# Side-chain preferences of a minibinder against a Streptomyces endonuclease domain-containing protein

The binder covers a largely helical surface of an endonuclease domain-containing protein from Streptomyces, where tyrosines and small nonpolar residues lie among several basic side chains. The first helix of the 78-residue minibinder runs along this surface, while its second helix and the following loop meet a pair of arginines.

Target sequence: MAAWWKKNHQPDTDEMTAASGLYRRLYRSLDSVPEQLVMRTYCARYAEDGGFDLPALIPQVYLHYNPYTRRSGKQSGALPRQRMDFLLLAPDRSRIVIEVDGVQHYGRPNPPNDTGRITHTAVPRLYAEMVAEDRRLRLAGYEIYRFGGWELTQPHAKQLVQDFFTELLARHQKPAL

Starting binder sequence: MTKAEISKAWYILFIESNDQLFALKHLTEGKPEYAELERIKDVYDDAEDKNDDDISKALIAVQEFAAALNAVEARVNQ

Predicted structure:
Amino acid sequence: MAAWWKKNHQPDTDEMTAASGLYRRLYRSLDSVPEQLVMRTYCARYAEDGGFDLPALIPQVYLHYNPYTRRSGKQSGALPRQRMDFLLLAPDRSRIVIEVDGVQHYGRPNPPNDTGRITHTAVPRLYAEMVAEDRRLRLAGYEIYRFGGWELTQPHAKQLVQDFFTELLARHQKPAL
Amino acid sequence: MTKAEISKAWYILFIESNDQLFALKHLTEGKPEYAELERIKDVYDDAEDKNDDDISKALIAVQEFAAALNAVEARVNQ
């Protein structure tokens, strides 16, 4: 059974310090306020009774494509990688991906206007690429959940994320005795 | 306090304070307190970076962050 901190800690007197230090570094590596909200909301559960049995939520995971992956058109010299916002390895062995979709996943910014406001134009090719990747990962055996970045900036975002993890964890409990 | 107690106190307060900041920024959209909250966050982020290997100093930094947020919240709630 993999627990978030148990397999990565050092000798006893520094155990909690090492765990907190790892959390601090992982949290600070997150790119956005919505991602920080997701991580913070999940990790609050570790302070509850039984929390140390929770699976680790691993941010910024790179998954390699199949070695025979065709050209992406993006990178030079390296195998294409798919960066996921979060990976959860559930107790039932499910591989769960959680993504937070910013507007850059389906649109591009317009040139600044006289008001200084930035608007975006929908880009059908970007949307198609996002849903094609979703389909590919599902066929590879990942369970995928996506939040819109906008919904995670709303006043009720904390409750939304809490409710999501409550239901997700309930669906993926270890088999009974 | 032991290092384990300090780390747990930091962890709980870090989570609570960042949730408080998120809520306060929503309550203060369009008000001067929004920019004040952003400055408070910037001060905290700088202190967190400076103390990334010292959990006792990290606890002090997040306690100062919490105190600053509480001061803003008191004004917002009057």

All structures and effects on binding described here are computed estimates, and none has been measured. Each design introduces substitutions into the incumbent, the best binder so far, and is compared with it.

## 1. A4K/Y11F/A58V

In the first helix, A4 rests on target M16, while Y11 packs against target Y23 and C43 and hydrogen-bonds to the C43 backbone. A58, in the third helix, grazes target R24. The A4K/Y11F/A58V variant is predicted to gain affinity, and it becomes the incumbent.

K4 adds a hydrogen bond to target Q10, F11 keeps the packing without the hydrogen bond, and V58 remains peripheral. The tyrosine hydroxyl appears dispensable, although no single substitution can be credited.

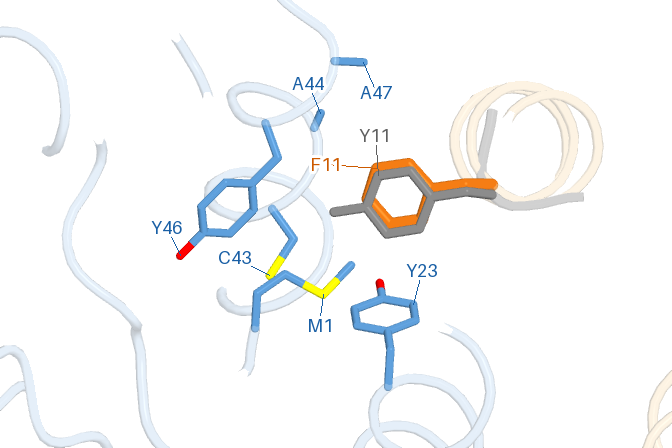
Y11F near target Y23, C43 and Y46, with the old side chain gray, the new one orange and target residues blue. Dashes in these pictures mark polar contacts in a single prediction; a bond that most other predictions lack is treated as absent in the text.

## 2. F11M/F22Y/D49S

Binder F11 lies against target Y23 and C43, F22 against target V33, T153 and A157, and D49, in the second helix, forms a salt bridge with target R28. The variant is likely to bind far less avidly than the incumbent.

M11 exchanges target C43 for S20 and Y46. Y22 hydrogen-bonds to target Q36 but leaves T153 and A157, and S49 makes no lasting contact. Lost packing and the lost charge pair may both contribute.

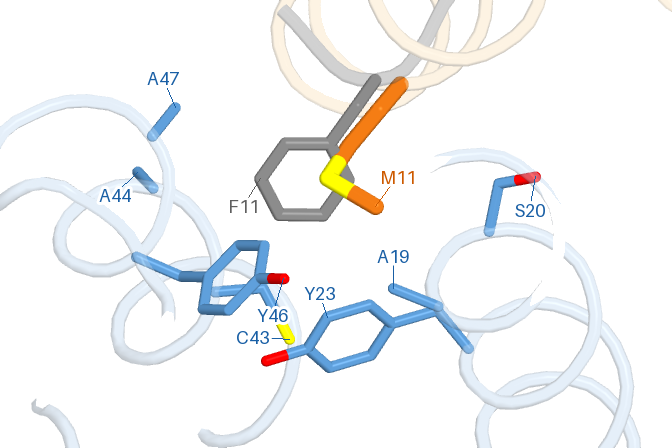
F11M among target S20, Y23, C43 and Y46.

## 3. F22Y/E48Y/I55Y

Binder F22 covers target V33, T153 and A157, E48 lies on target R24 and pairs with R28, and I55 skims target S20 and R24. Carrying F22Y/E48Y/I55Y, the binder is predicted to be severely impaired in binding.

No reliable placement on the target emerges, so the new contacts are unknown. Removing an acid beside the arginines is one possible cause, and added bulk is another.

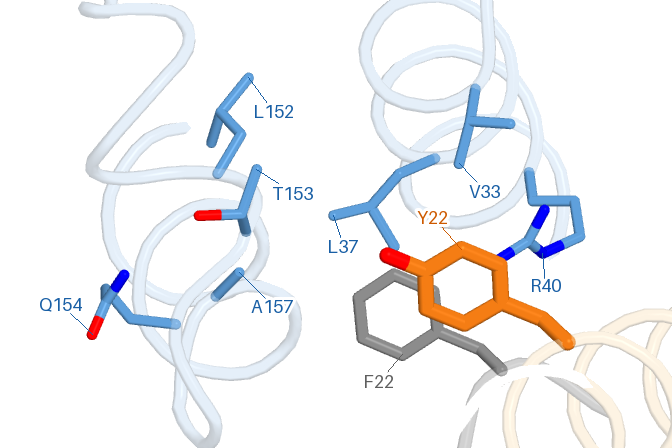
F22Y with target V33, L37, T153 and A157.

## 4. D19E

D19, in the binder's first helix, forms salt bridges with target R40 and K158. The predicted result of D19E is a major setback.

The variant finds no dependable binding position. Because glutamate keeps the charge and adds only a methylene group, the site probably requires a carboxylate at the shorter reach of aspartate.

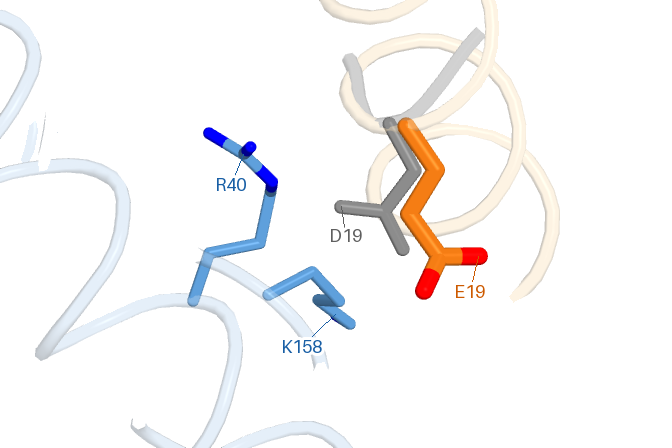
D19E beside target R40 and K158, with the variant superimposed on the incumbent's pose.

## 5. N18Q

Binder N18, a neighbor of that aspartate, packs against target R40. With N18Q installed, the design is expected to prove an inferior binder.

Q18 retains target R40 and also reaches Y27, so the contacts do not explain the decline. An additional contact is evidently no guarantee of a better prediction.

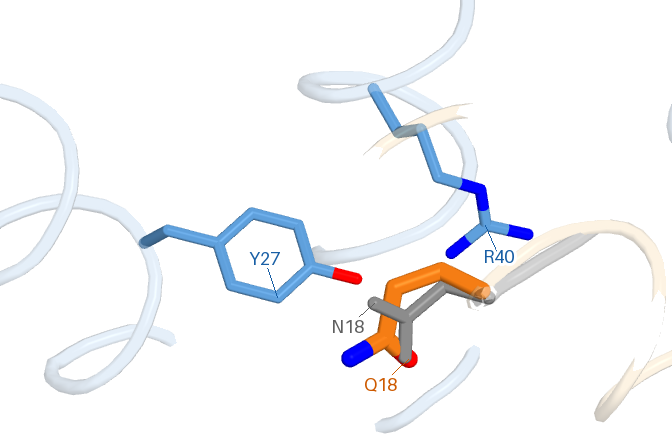
N18Q next to target Y27 and R40.

## 6. D19N

This substitution places a neutral amide where binder D19 pairs with target R40 and K158. D19N likely makes the design a much looser binder than the incumbent.

The complex cannot be modelled with confidence. Asparagine preserves size without charge, and glutamate charge without size, which together suggest that this basic site needs both.

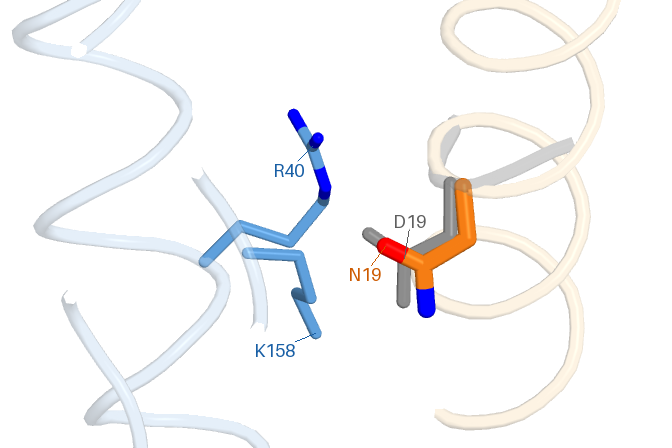
D19N beside target R40 and K158, with the variant superimposed on the incumbent's pose.

## 7. F22L

The ring of binder F22 spans target V33, T153 and A157. The F22L variant is predicted to lose a great deal of affinity.

L22 gives up those partners and packs only on target L37. Hydrophobicity alone seems insufficient, presumably because the smaller, branched side chain cannot cover the patch as a flat ring does.

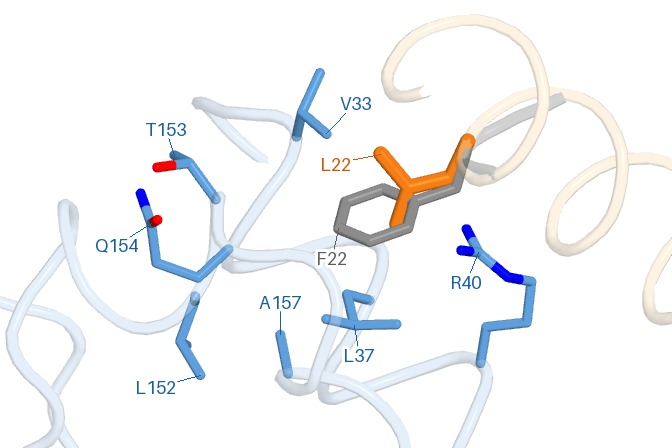
F22L among target V33, L37, T153 and A157.

## 8. F14H

F14, midway along the binder's first helix, packs against target Y23 and Y27. The F14H variant is likely to bind far more avidly, and it replaces the incumbent.

H14 keeps contact with both tyrosines and adds a hydrogen bond to target Y23. Elsewhere, binder F22 gains target L37, while binder S7 and W10 lose some packing. The imidazole probably suits this site because it offers a polar partner to the tyrosine within a compact aromatic ring.

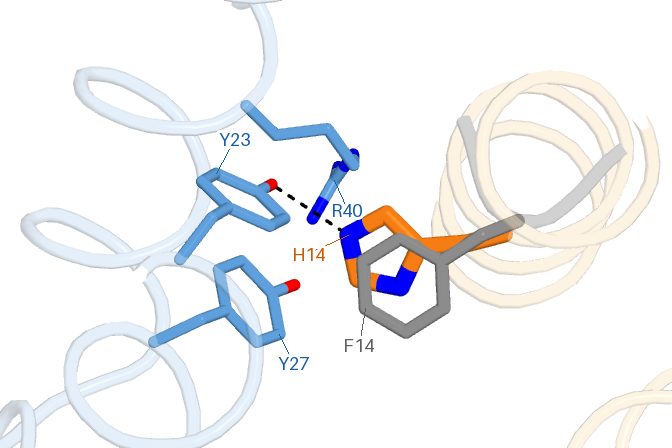
F14H with target Y23, Y27 and R40.

## 9. S7G/H26Y/E48R

Binder S7 lies at the fringe of target M16, T17 and S20. H26 hydrogen-bonds to the backbone of target T153 and packs on Q154 and P155, while E48 pairs with target R28. Carrying these substitutions, the binder is expected to be greatly impaired in binding.

Y26 keeps only target P155, and R48 lies on target R24 with no salt bridge. A positive charge among arginines is plausibly unfavorable, and glycine may weaken the helix, but the effects cannot be separated.

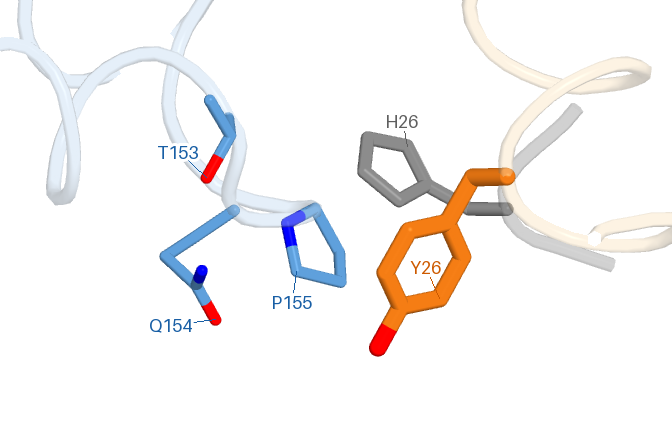
H26Y beside target T153, Q154 and P155.

## 10. K3V/S7G/F11Q

Binder K3 and S7 make only glancing contacts around target T17, whereas F11 packs against target Y23, C43, A44 and A47. The computed outcome for K3V/S7G/F11Q is a severe setback.

No convincing complex forms in the model. A polar amide in place of the well-packed ring is a likely cause, although glycine could again contribute.

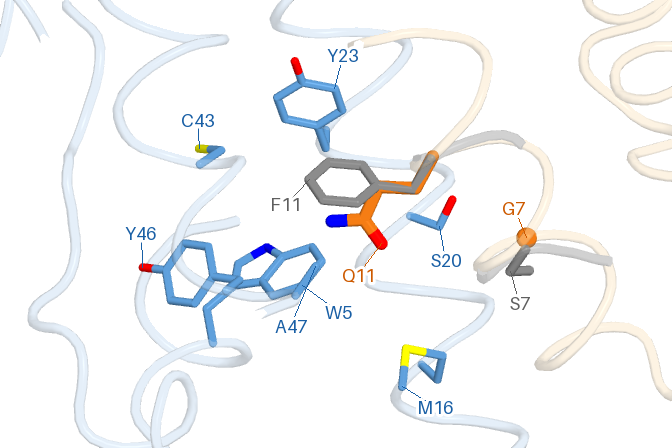
F11Q and S7G near target M16, S20, Y23 and C43, with the variant superimposed on the incumbent's pose.

## 11. I60L

I60, in the binder's third helix, has no persistent contact with the target. With I60L installed, the design is expected to prove an equivalent binder, and the incumbent stays.

L60 also remains clear of the target. Binder F22 loses target L37 and binder E48 its salt bridge to target R28, at no apparent cost. A conservative exchange away from the interface seems to matter little.

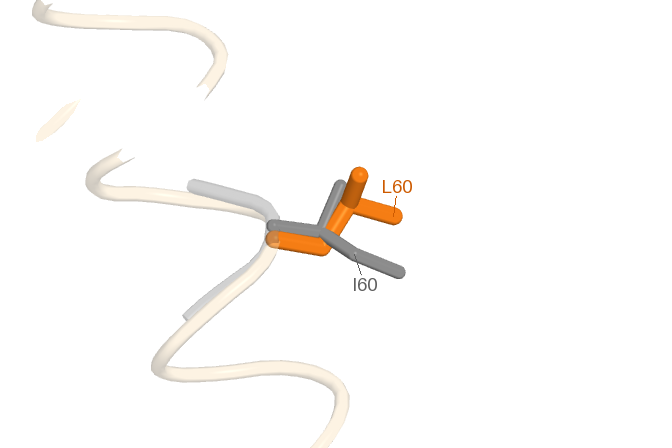
I60L, with no target residue near enough to be drawn.

## 12. S7V/F22Y/I55F

Binder S7 and I55 only brush the target around T17, while F22 packs on target V33, L37, T153 and A157. S7V/F22Y/I55F likely makes the design a looser binder than the incumbent.

V7 gains target M16, and F55 lies on target T17, S20 and R24. Y22 keeps the packing and adds hydrogen bonds to the backbone of target L152 and Q154. These gains do not explain the decline. Rearrangement around the arginines might, since binder D52 loses its salt bridge to target R24 and binder E48 shifts its own from target R28 to R24.

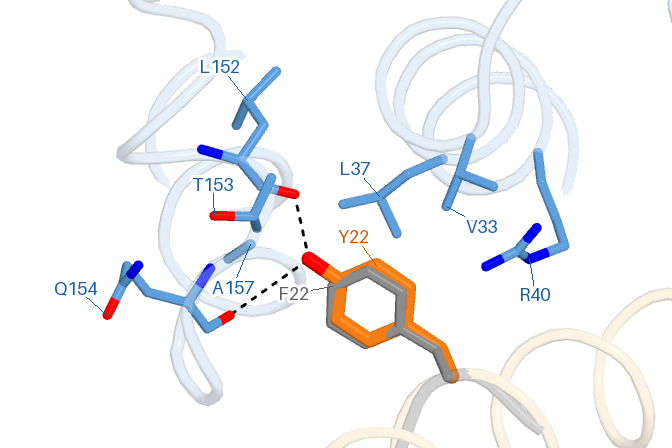
F22Y with target V33, L37, L152 and Q154.

## 13. K4W/S7N/I15T

Binder K4 rests on target T13 and M16, S7 is marginal, and I15 packs against target R40 and A44. The variant is predicted to lose affinity by a wide margin.

W4 contacts target P11 and M16, and N7 hydrogen-bonds to target T17 and S20, but T15 largely withdraws from its partners. New contacts at the end of the helix may fail to repay lost nonpolar packing at its center.

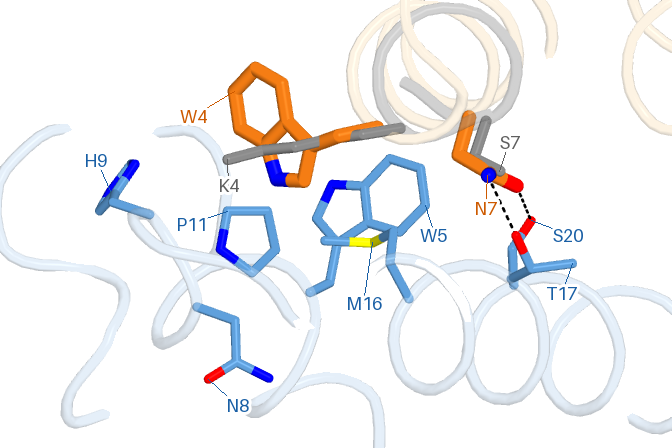
K4W and S7N near target P11, M16, T17 and S20.

## 14. H14W

Binder H14 hydrogen-bonds to target Y23 and packs against both Y23 and Y27. The H14W variant is likely to bind much less avidly than the incumbent.

W14 keeps the packing and extends to target R40, but the hydrogen bond disappears. Phenylalanine also lacks that bond, so the comparison suggests that a small ring with a well-placed nitrogen matters more than aromatic area.

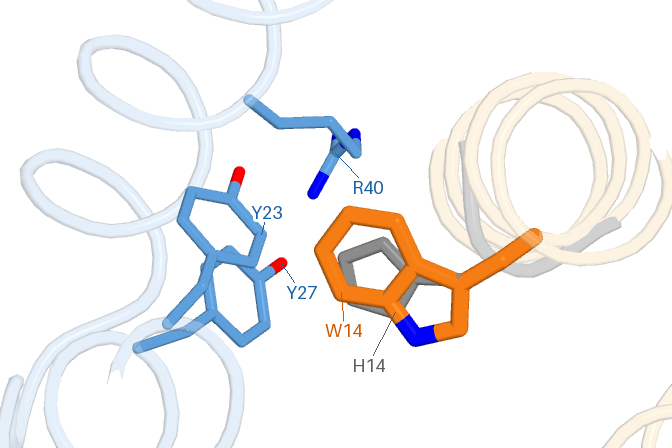
H14W with target Y23, Y27 and R40.

## 15. N18F/H26I/D52P

Binder N18 packs on target R40, and H26 contacts target T153, Q154 and P155. D52, in the loop after the second helix, forms salt bridges with target R24, R25 and R28. Carrying N18F/H26I/D52P, the binder is predicted to be improved in binding, and it becomes the incumbent.

F18 lies on target R40, and I26 retains only target P155. P52 gives up the salt bridges but preserves a backbone hydrogen bond to target R24. A ring against arginine or a stiffer loop could offset the lost polar contacts, though neither is tested alone.

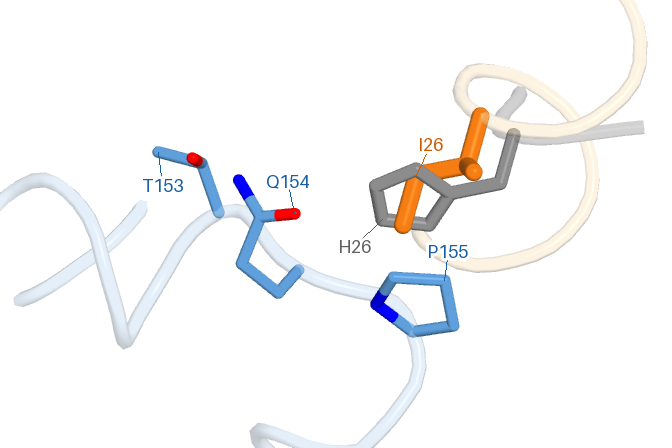
H26I beside target T153, Q154 and P155.

## The resulting binder and what the target favors

The best design overall carries A4K/Y11F/F14H/N18F/H26I/D52P/A58V. Its interface is modelled with confidence, and it is predicted to bind far better than the starting design.

Final binder sequence: MTKKEISKAWFILHIESFDQLFALKILTEGKPEYAELERIKDVYDDAEDKNPDDISKVLIAVQEFAAALNAVEARVNQ

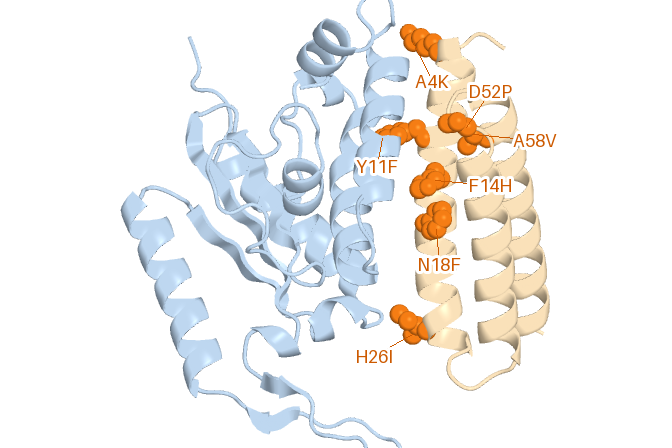
The final complex, with the target pale blue, the binder pale orange and side chains that differ from the start as orange spheres.

The predictions most clearly favor three residues of the binder's first helix: histidine at 14, hydrogen-bonded to target Y23; aspartate at 19, between target R40 and K158; and phenylalanine at 22, across target V33, L37, T153 and A157. They disfavor larger rings at 14, a longer or neutral side chain at 19, leucine at 22 and glutamine at 18. Tyrosine at 22 appears only in combinations, all predicted to bind less well.

With less certainty, they favor phenylalanine at 11 and isoleucine at 15 against target Y23, C43 and A44, and acids at 48 and 49 facing target R24 and R28. Binder W10 also packs on target Y23 and R24 but is never varied. Positions 18, 26 and 52 accept phenylalanine, isoleucine and proline together. Overall, the predictions favor closely fitted side chains and argue against trading central packing or the acids of the second helix for additional contacts at the margins.